The target is a dihydroneopterin aldolase, an enzyme of folate synthesis, from unclassified Betaproteobacteria, and the sequence may cover just one domain. The binder is a 112-residue nanobody, numbered sequentially along its chain rather than by an antibody scheme.

Target sequence: MSLLTTKEFTDCRCIFFDELELSARIGVHPEEQNRTQKILVWLKLYLPQKNASSPSDNIKHVLDYDNVRAGITAIVSERHFYLQETLIDKIAAFCIELRNIKAVEVKIAKVEAYENCKAVGIEVIKWK

Starting design: EVQLVESGGGLVQAGGSLRLSCVASGITISDSLMAWYRQPPGNERDWVATIYQGYSVYADSVKGRFTVSRDNAKNTLYLQMNSLEPEDTATYYCWDLFKDIWGQGTLVTVSS

Predicted starting complex, target first:
């Protein structure tokens, strides 16, 4: 369910990444140590529409997709994370520091954890 | 007062190298999302490179030739530009994305 359908977000747009694929050192199991595994990241960034209503205001774009992707990649690559909760909290904290962001939804998932499960992960919302 | 000040631009022959500096005052850039952009004459401002913590990302047109780095002790962002081509001629700007602060730019002219 998108936050765009709520009263608080009627004047917002959502910018998103769908299934951003990254290599992470993550997990507590012995077979997860000293290696990377594929994770997927879903990201929704909610912005007030007023800041994107004029083409003449291009320089003030809060969201350059390359800069957001670089920041998320840097966080994921920083170190081994034992818990997905720790990683997602750092990603959400980075995103909420972006200018003109009202809220962020982040979901991350391991996709190699179980043979009979496509993905196992965690999802959070953070508000400014 | 928060400022970003670029320097190191100039005239260079194709194939040459330059290192641009961006000195920050009033903020600490080690914790920030920093980028280089360039504006070729008569064109829009284009993304060049981004650095966050120890991770760097580059535009395809400069990958392998340009390196972004920073010196936290000097509060300075660098752009090392090697194998320069006439197409690299532009005014180069540094940007602190979290603070939304741009420098004034430094002109690089690459002659053939």
């Amino acid at each position: 369910m998108s936050l765009l359908t709520t009263k608080e977000f009627t004047d917002c747009r959502c910018i998103f990444f769908d299934e951003l694929e990254l290599s992470a050192r993550i997990g507590v199991h012995p077979e997860e140590q000293n290696r990377t595994q594929k994770i997927l990241v879903w990201l929704k960034l909610y912005l007030p529409q007023k800041n994107a209503s004029s083409p003449s205001d291009n320089i003030k774009h809060v969201l350059d997709y390359d800069n957001v992707r670089a920041g998320i990649t840097a966080i994921v690559s920083e170190r081994h994370f034992y818990l997905q909760e720790t990683l997602i909290d750092k990603i959400a904290a980075f995103c909420i520091e972006l200018r003109n962001i009202k809220a962020v939804e982040v979901k991350i998932a391991k996709v190699e954890a179980y043979e009979n499960c496509k993905a196992v992960g965690i999802e959070v919302i953070k508000w400014k | 007062e928060v400022q970003l000040v670029e320097s190191g631009g100039g005239l260079v022959q194709a194939g040459g190298s330059l290192r641009l500096s961006c000195v920050a005052s009033g903020i600490t850039i080690s914790d920030s999302l920093m980028a280089w952009y360039r504006q070729p004459p008569g064109n829009e401002r284009d993304w060049v490179a981004t650095i966050y913590q120890g991770y760097s990302v580059y535009a395809d047109s400069v990958k392998g030739r340009f390196t972004v780095s920073r010196d936290n002790a000097k509060n300075t962002l660098y752009l090392q530009m090697n194998s320069l081509e006439p197409e690299d001629t532009a005014t180069y700007y540094c940007w602190d994305l979290f603070k939304d602060i741009w420098g004034q730019g430094t002109l690089v002219t690459v002659s053939s």

The starting design sits against a mostly helical surface. From the binder's CDR2, Tyr52, Tyr55 and Val57 cover the target's stretch from Ala70 to Ile75, while Thr50 hydrogen bonds to the target's Asn67. Leu33 in CDR1 leans on that asparagine and on the target's Phe94. CDR3 reaches the target's Phe94, Glu97, Leu98 and Arg99, and the framework residues Tyr37 and Trp47 meet the target's Asp64 and Asp66, respectively.

All structures and effects here come from computation, not from experiment. Each trial mutates the best design so far, called the parent.

## Trial 1: Position 98

Problem: What does Phe98Pro, in the binder's CDR3, do?

Solution: It is predicted to diminish binding sharply. The parent's phenylalanine rests against the target's Phe94, Glu97 and Leu98, whereas the proline variant has no reliable pose. Proline removes the aromatic ring and constrains the backbone, and either change could be responsible.

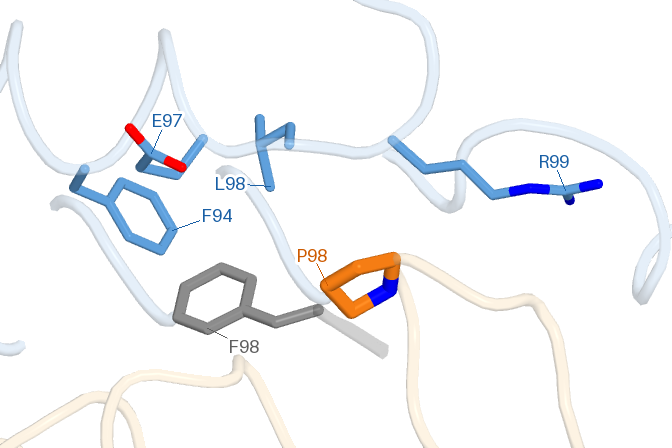
Phe98Pro near the target's Phe94, Glu97, Leu98 and Arg99, with the old side chain in gray, the new one in orange and target residues in blue. The close-ups each come from a single predicted structure, whose polar contacts are dashed; the text goes by what most predictions agree on, which may be fewer bonds.

## Trial 2: Positions 52, 53 and 55

Problem: How do Tyr52Ser, Gln53Ala and Tyr55His fare together in CDR2?

Solution: The predicted loss is large. In the parent, Tyr52 covers the target's Gly71, Ala74, Ile75 and Phe94, Tyr55 lies on its Ala70, Thr73 and Ala74, and Gln53 only grazes the surface. The variant cannot be placed with confidence. Smaller side chains probably leave this nonpolar patch poorly covered, though no single mutation can be blamed.

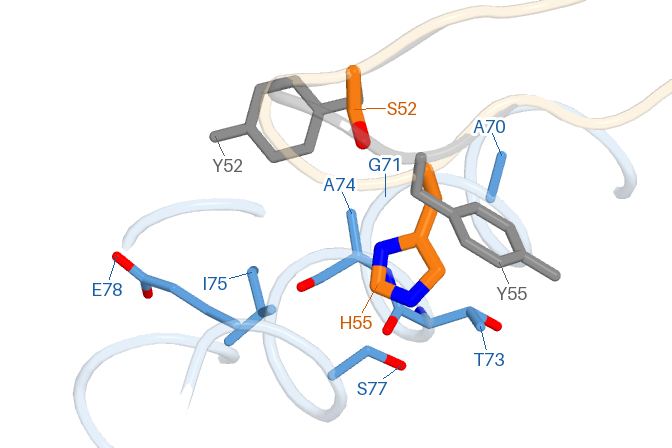
Tyr52Ser and Tyr55His, laid onto the parent's pose, near the target's Ala70, Gly71, Thr73, Ala74 and Ile75.

## Trial 3: Position 97

Problem: What happens with Leu97Asn in CDR3?

Solution: Predicted affinity is about the same, and the parent stays. Leucine packs against the target's Asn67, while asparagine merely brushes the target's Leu98 and Arg99. The leucine's contact therefore seems to contribute little.

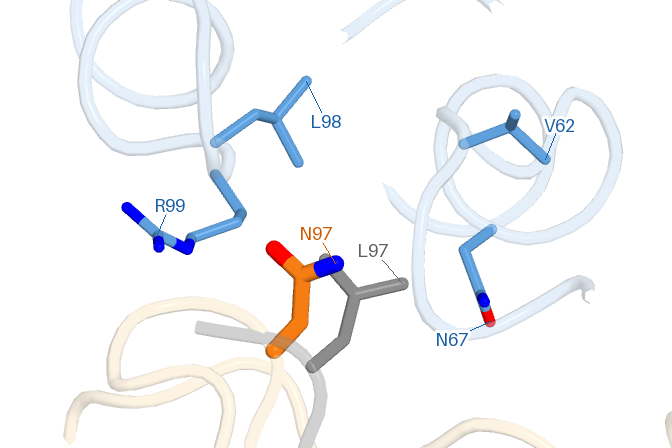
Leu97Asn with the target's Val62, Asn67, Leu98 and Arg99.

## Trial 4: Position 98

Problem: How does Phe98Lys in CDR3 compare with the parent?

Solution: Predicted affinity is lower, and no dependable pose emerges. Lysine might pair with the target's Glu97, but a flexible, charged chain is probably a poor substitute for a ring lying against the target's Phe94 and Leu98.

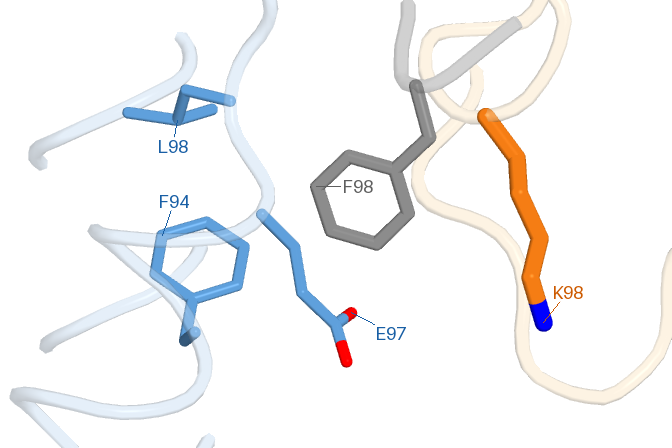
Phe98Lys beside the target's Phe94, Glu97 and Leu98.

## Trial 5: Positions 33, 52 and 98

Problem: What follows from Leu33Asp, Tyr52Leu and Phe98Gly, one in each CDR?

Solution: The set brings a large predicted loss. All three original side chains touch the target's Phe94, and the variant finds no convincing pose. Removing rings and adding a charge plausibly spoils the hydrophobic cluster there, but the individual effects cannot be separated.

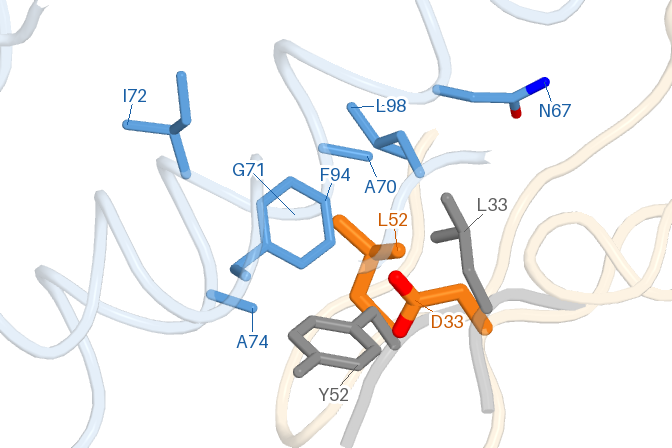
Tyr52Leu and Leu33Asp, laid onto the parent's pose, near the target's Asn67, Gly71, Ala74 and Phe94.

## Trial 6: Positions 32, 57 and 97

Problem: What comes of combining Ser32Arg in CDR1, Val57Pro in CDR2 and Leu97Asn in CDR3?

Solution: The combination is predicted to boost binding and becomes the parent. The pose shifts, and the binder's Asn97 now hydrogen bonds to the backbone of the target's Glu97 and Arg99 while packing against its Leu98 and Arg99. Pro57 keeps valine's contact with the target's Ala70 and adds Gly71. Position 32 makes no steady contact before or after.

Elsewhere, the binder's Trp47 spreads onto the target's Asp64, Asn67 and Ala70. Tyr37 loses its hydrogen bond, Thr50 leaves the target's Ala70, and Tyr52 leaves its Ile75. Since Leu97Asn alone was neutral, one or both of the other mutations appear necessary, perhaps to bring the asparagine's amide within reach of the target backbone.

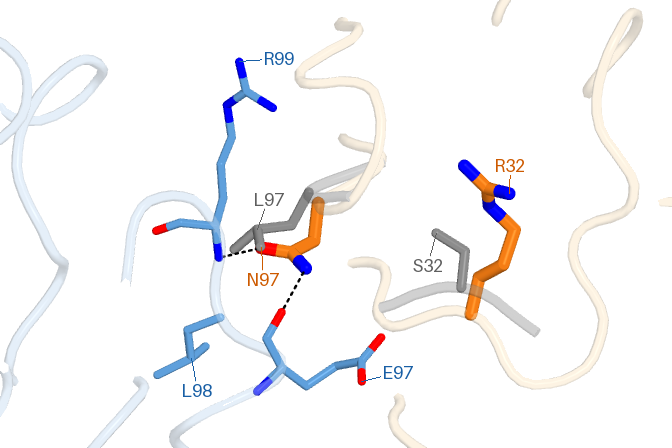
Leu97Asn and Ser32Arg, with the two designs superimposed, and the target's Glu97, Leu98 and Arg99.

## Trial 7: Positions 52, 97 and 100

Problem: What is the effect of Tyr52Met in CDR2 with Asn97Arg and Asp100Glu in CDR3?

Solution: Predicted affinity is much lower, with no trustworthy pose. In the parent, Tyr52 rests on the target's Phe94 and Glu97, Asn97 bonds to the target backbone, and Asp100 forms a salt bridge with the target's Arg99. An arginine beside Arg99 could be repelled, although any of the three mutations might account for the result.

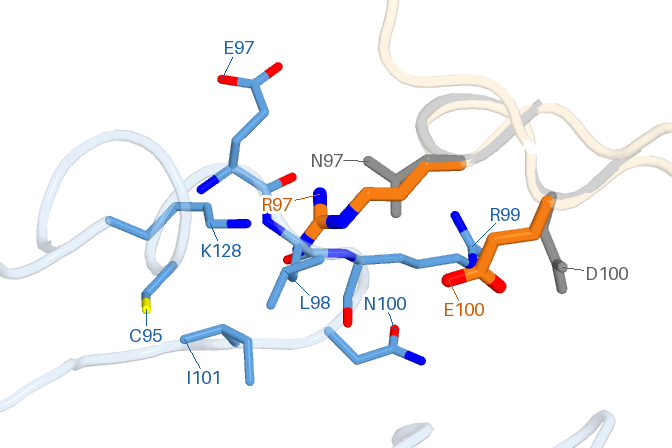
Asn97Arg and Asp100Glu, laid onto the parent's pose, near the target's Glu97, Leu98, Arg99 and Asn100.

## Trial 8: Position 53

Problem: What does Gln53Lys do in CDR2?

Solution: It leaves predicted binding essentially unchanged and is not kept. Neither side chain holds a steady contact with the target, so the added charge presumably faces solvent.

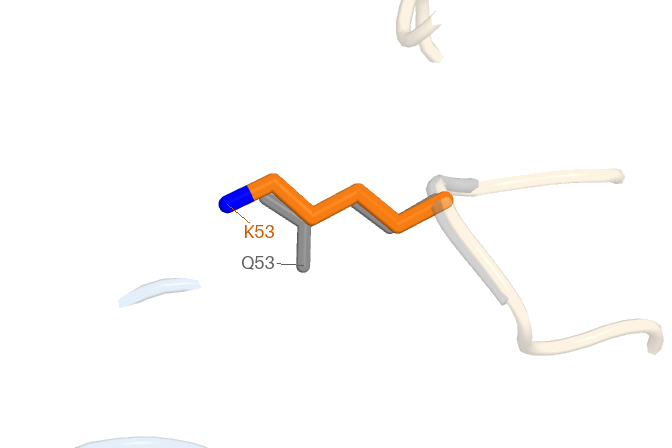
Gln53Lys, with no target residue close enough to be drawn.

## Trial 9: Positions 55, 57, 58 and 97

Problem: How does the binder respond to Tyr55Phe, Pro57Ala and Tyr58Phe in CDR2, plus Asn97Tyr in CDR3?

Solution: Together they are predicted to diminish binding greatly, and the pose becomes uncertain. Tyr55 gives up the hydroxyl that bonds to the target's Glu78, Pro57 the ring lying on its Ala70 and Gly71, and Asn97 the amide that grips its backbone. Tyr58 hardly touches the target. A bulky tyrosine may not fit at position 97, but this trial does not isolate it.

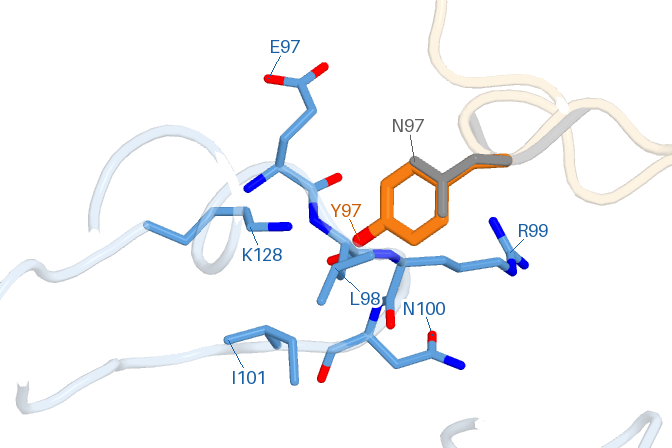
Asn97Tyr, laid onto the parent's pose, near the target's Glu97, Leu98, Arg99 and Asn100.

## Trial 10: Positions 53, 55, 56 and 99

Problem: Where do Gln53Lys, Tyr55Leu and Ser56Ile in CDR2, with Lys99Leu in CDR3, take the design?

Solution: They give a predicted gain, and this variant becomes the parent. Tyr55 lay against the target's Ile75 and Glu78, hydrogen bonding to the latter. Leucine gives up that bond and settles onto the target's Ala74, Ile75 and Phe94, a nonpolar patch that suits a branched hydrocarbon.

The binder's positions 53 and 56 remain without steady contacts, and its position 99 still just skims the target's Arg99. Leu55 is thus a plausible source of the gain, though it is not tested alone.

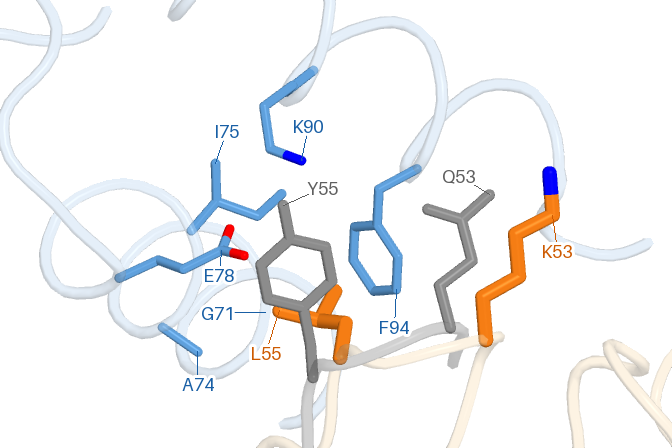
Tyr55Leu and Gln53Lys with the target's Ala74, Ile75, Glu78 and Phe94.

## Trial 11: Position 100

Problem: What does Asp100Glu in CDR3 do on its own?

Solution: Predicted affinity falls steeply. Aspartate packs against the target's Arg99 and forms a salt bridge with it, while the glutamate variant has no reliable pose. The charge is the same, so the extra methylene probably upsets the geometry of the pair or the loop. This mutation may also have contributed in trial 7.

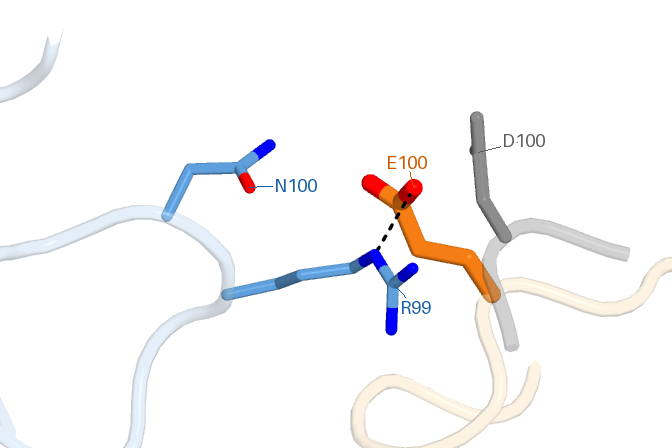
Asp100Glu beside the target's Arg99 and Asn100.

## Trial 12: Positions 33, 58 and 99

Problem: How do Leu33Tyr in CDR1, Tyr58Asn in CDR2 and Leu99Phe in CDR3 work out?

Solution: The result is a large predicted loss. Leu33 touches the target's Glu97 in this parent, and tyrosine adds its Phe94 and Leu98 and a hydrogen bond to its Asn67. Position 58 still grazes the target's Ala70, while Phe99 has no steady contact.

However, the binder's Asn97 stops packing on the target's Arg99, and the binder's Glu44 comes near the like-charged Asp57 of the target. These side effects may outweigh the new contacts.

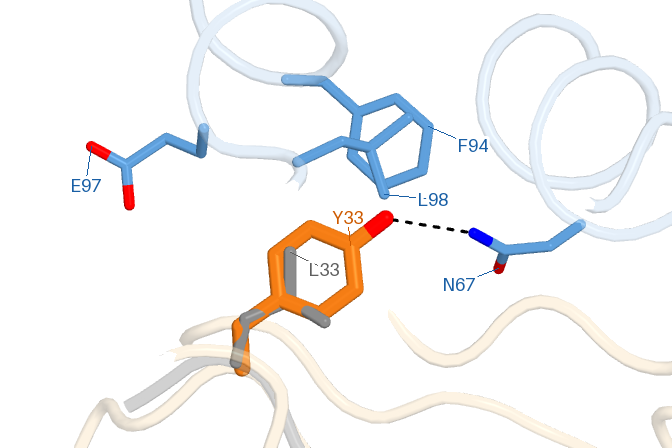
Leu33Tyr among the target's Asn67, Phe94, Glu97 and Leu98.

## Trial 13: Positions 33, 55 and 58

Problem: What about Leu33Ile in CDR1 with Leu55Gln and Tyr58Ser in CDR2?

Solution: Predicted affinity is far lower. Ile33 adds contacts with the target's Phe94 and Leu98. Gln55 leaves Phe94 and hydrogen bonds to the target's Glu78 and Ile75 backbone, and Ser58 loses its light touch on the target's Ala70.

The binder's Tyr37 regains its bond to the target's Asp64, but Trp47 slips off that residue. Also lost are the salt bridge from the binder's Asp60 to the target's Arg69 and the backbone hydrogen bond from Phe98 to the target's Arg99. The new polar contacts apparently cannot compensate.

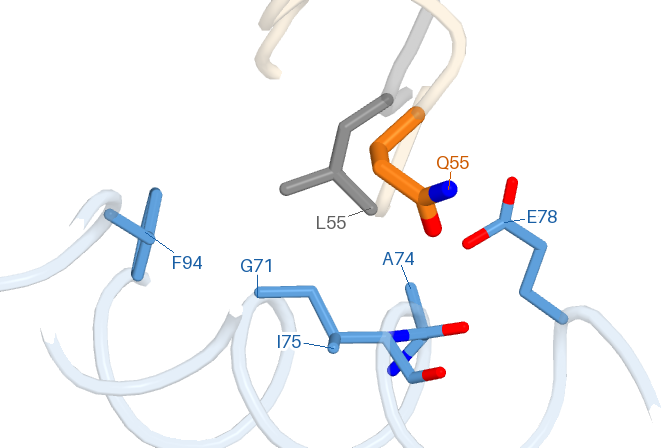
Leu55Gln with the target's Ala74, Ile75, Glu78 and Phe94.

## Trial 14: Positions 55, 97 and 98

Problem: What results from Leu55Asn in CDR2 with Asn97Asp and Phe98Lys in CDR3?

Solution: They are predicted to diminish binding severely, leaving no credible pose. Asn55 puts a polar group where leucine covered a nonpolar patch, and Asp97 cannot donate side-chain hydrogen bonds to the target's backbone carbonyls. Lys98 replaces a residue whose backbone bonds to the target's Arg99, and it was already unfavorable in trial 4. All three could contribute.

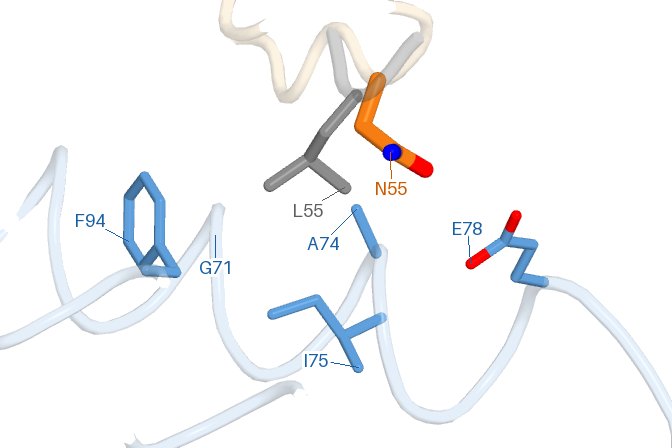
Leu55Asn, laid onto the parent's pose, near the target's Ala74, Ile75, Glu78 and Phe94.

## Trial 15: Position 98

Problem: How does Phe98Tyr in CDR3 fare?

Solution: Predicted affinity is higher, and the mutation is carried forward. Tyrosine keeps the backbone hydrogen bond to the target's Arg99 and adds a hydrogen bond to its Glu97. The binder's Tyr37 also recovers its bond to the target's Asp64. Unlike proline or lysine, tyrosine preserves the ring, and its hydroxyl likely supplies a partner for the nearby glutamate.

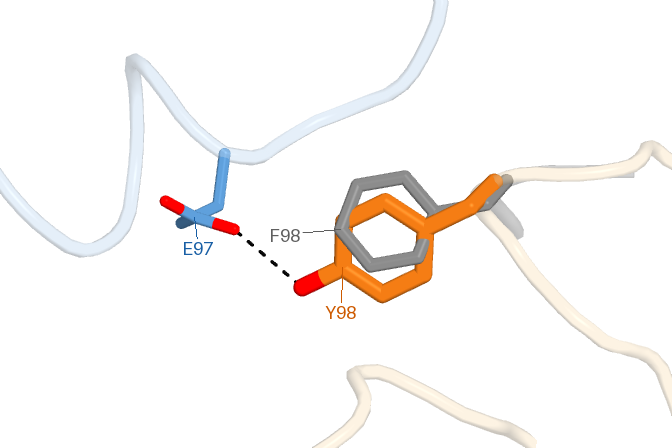
Phe98Tyr next to the target's Glu97.

## Trial 16: Positions 32, 97, 98 and 99

Problem: What do Arg32Ser in CDR1 and Asn97Asp, Tyr98Lys and Leu99Tyr in CDR3 do together?

Solution: A large predicted loss follows, and the variant cannot be docked with confidence. Arg32 and Leu99 have little or no contact to lose, whereas Asn97 and Tyr98 hydrogen bond to the target's Glu97 and Arg99. Replacing that pair is the likelier cause, though this remains an inference.

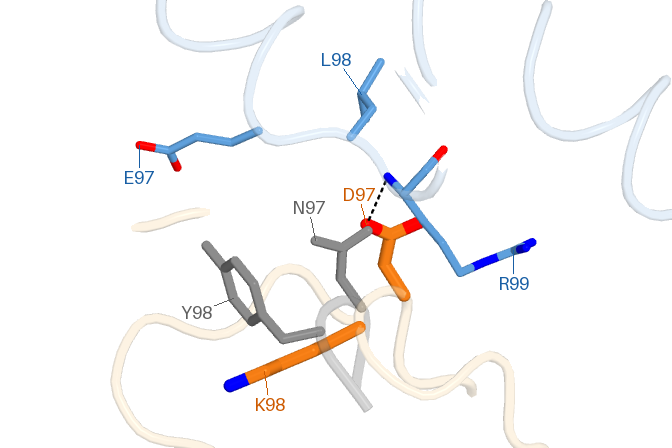
Asn97Asp and Tyr98Lys near the target's Glu97, Leu98 and Arg99.

## What the target wants

The best design comes from trial 15 and carries Ser32Arg, Gln53Lys, Tyr55Leu, Ser56Ile, Val57Pro, Leu97Asn, Phe98Tyr and Lys99Leu. Its modelled interface is confident, and its predicted affinity is far higher than the starting design's.

Final design: EVQLVESGGGLVQAGGSLRLSCVASGITISDRLMAWYRQPPGNERDWVATIYKGLIPYADSVKGRFTVSRDNAKNTLYLQMNSLEPEDTATYYCWDNYLDIWGQGTLVTVSS

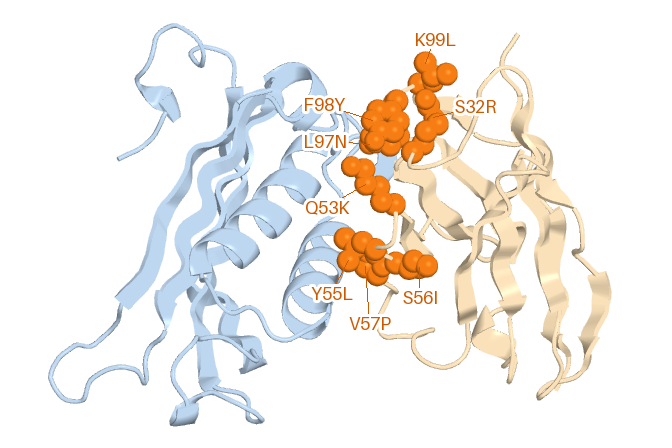
The final complex, with the target in pale blue, the binder in pale orange and side chains that differ from the start as orange spheres.

The predictions favor nonpolar cover for the target's helical face. The binder's Leu33, Tyr52 and Leu55 gather around the target's Phe94, with Leu55 also on its Ala74 and Ile75, and Pro57 lies over its Ala70 and Gly71. Alongside, Trp47 packs on the target's Asp64, Asp66, Asn67 and Ala70, while Tyr37, Thr50 and Asp60 make polar links to its Asp64, Asn67 and Arg69, respectively.

Around the target's Glu97 to Arg99, the predictions favor precise polar partners from CDR3: asparagine at 97 for the target backbone, an aromatic ring at 98, preferably tyrosine, and aspartate at 100 for the salt bridge. The binder's positions 32, 53, 56 and 99 make little or no direct contact.

The clearest things to avoid are proline or lysine at 98 and glutamate at 100. Replacing Leu33, Tyr52 or Asn97, or putting a small polar residue at 55, also fares poorly, though only tested in combinations. Extra contacts at one position are no guarantee of a predicted gain when established ones are lost elsewhere.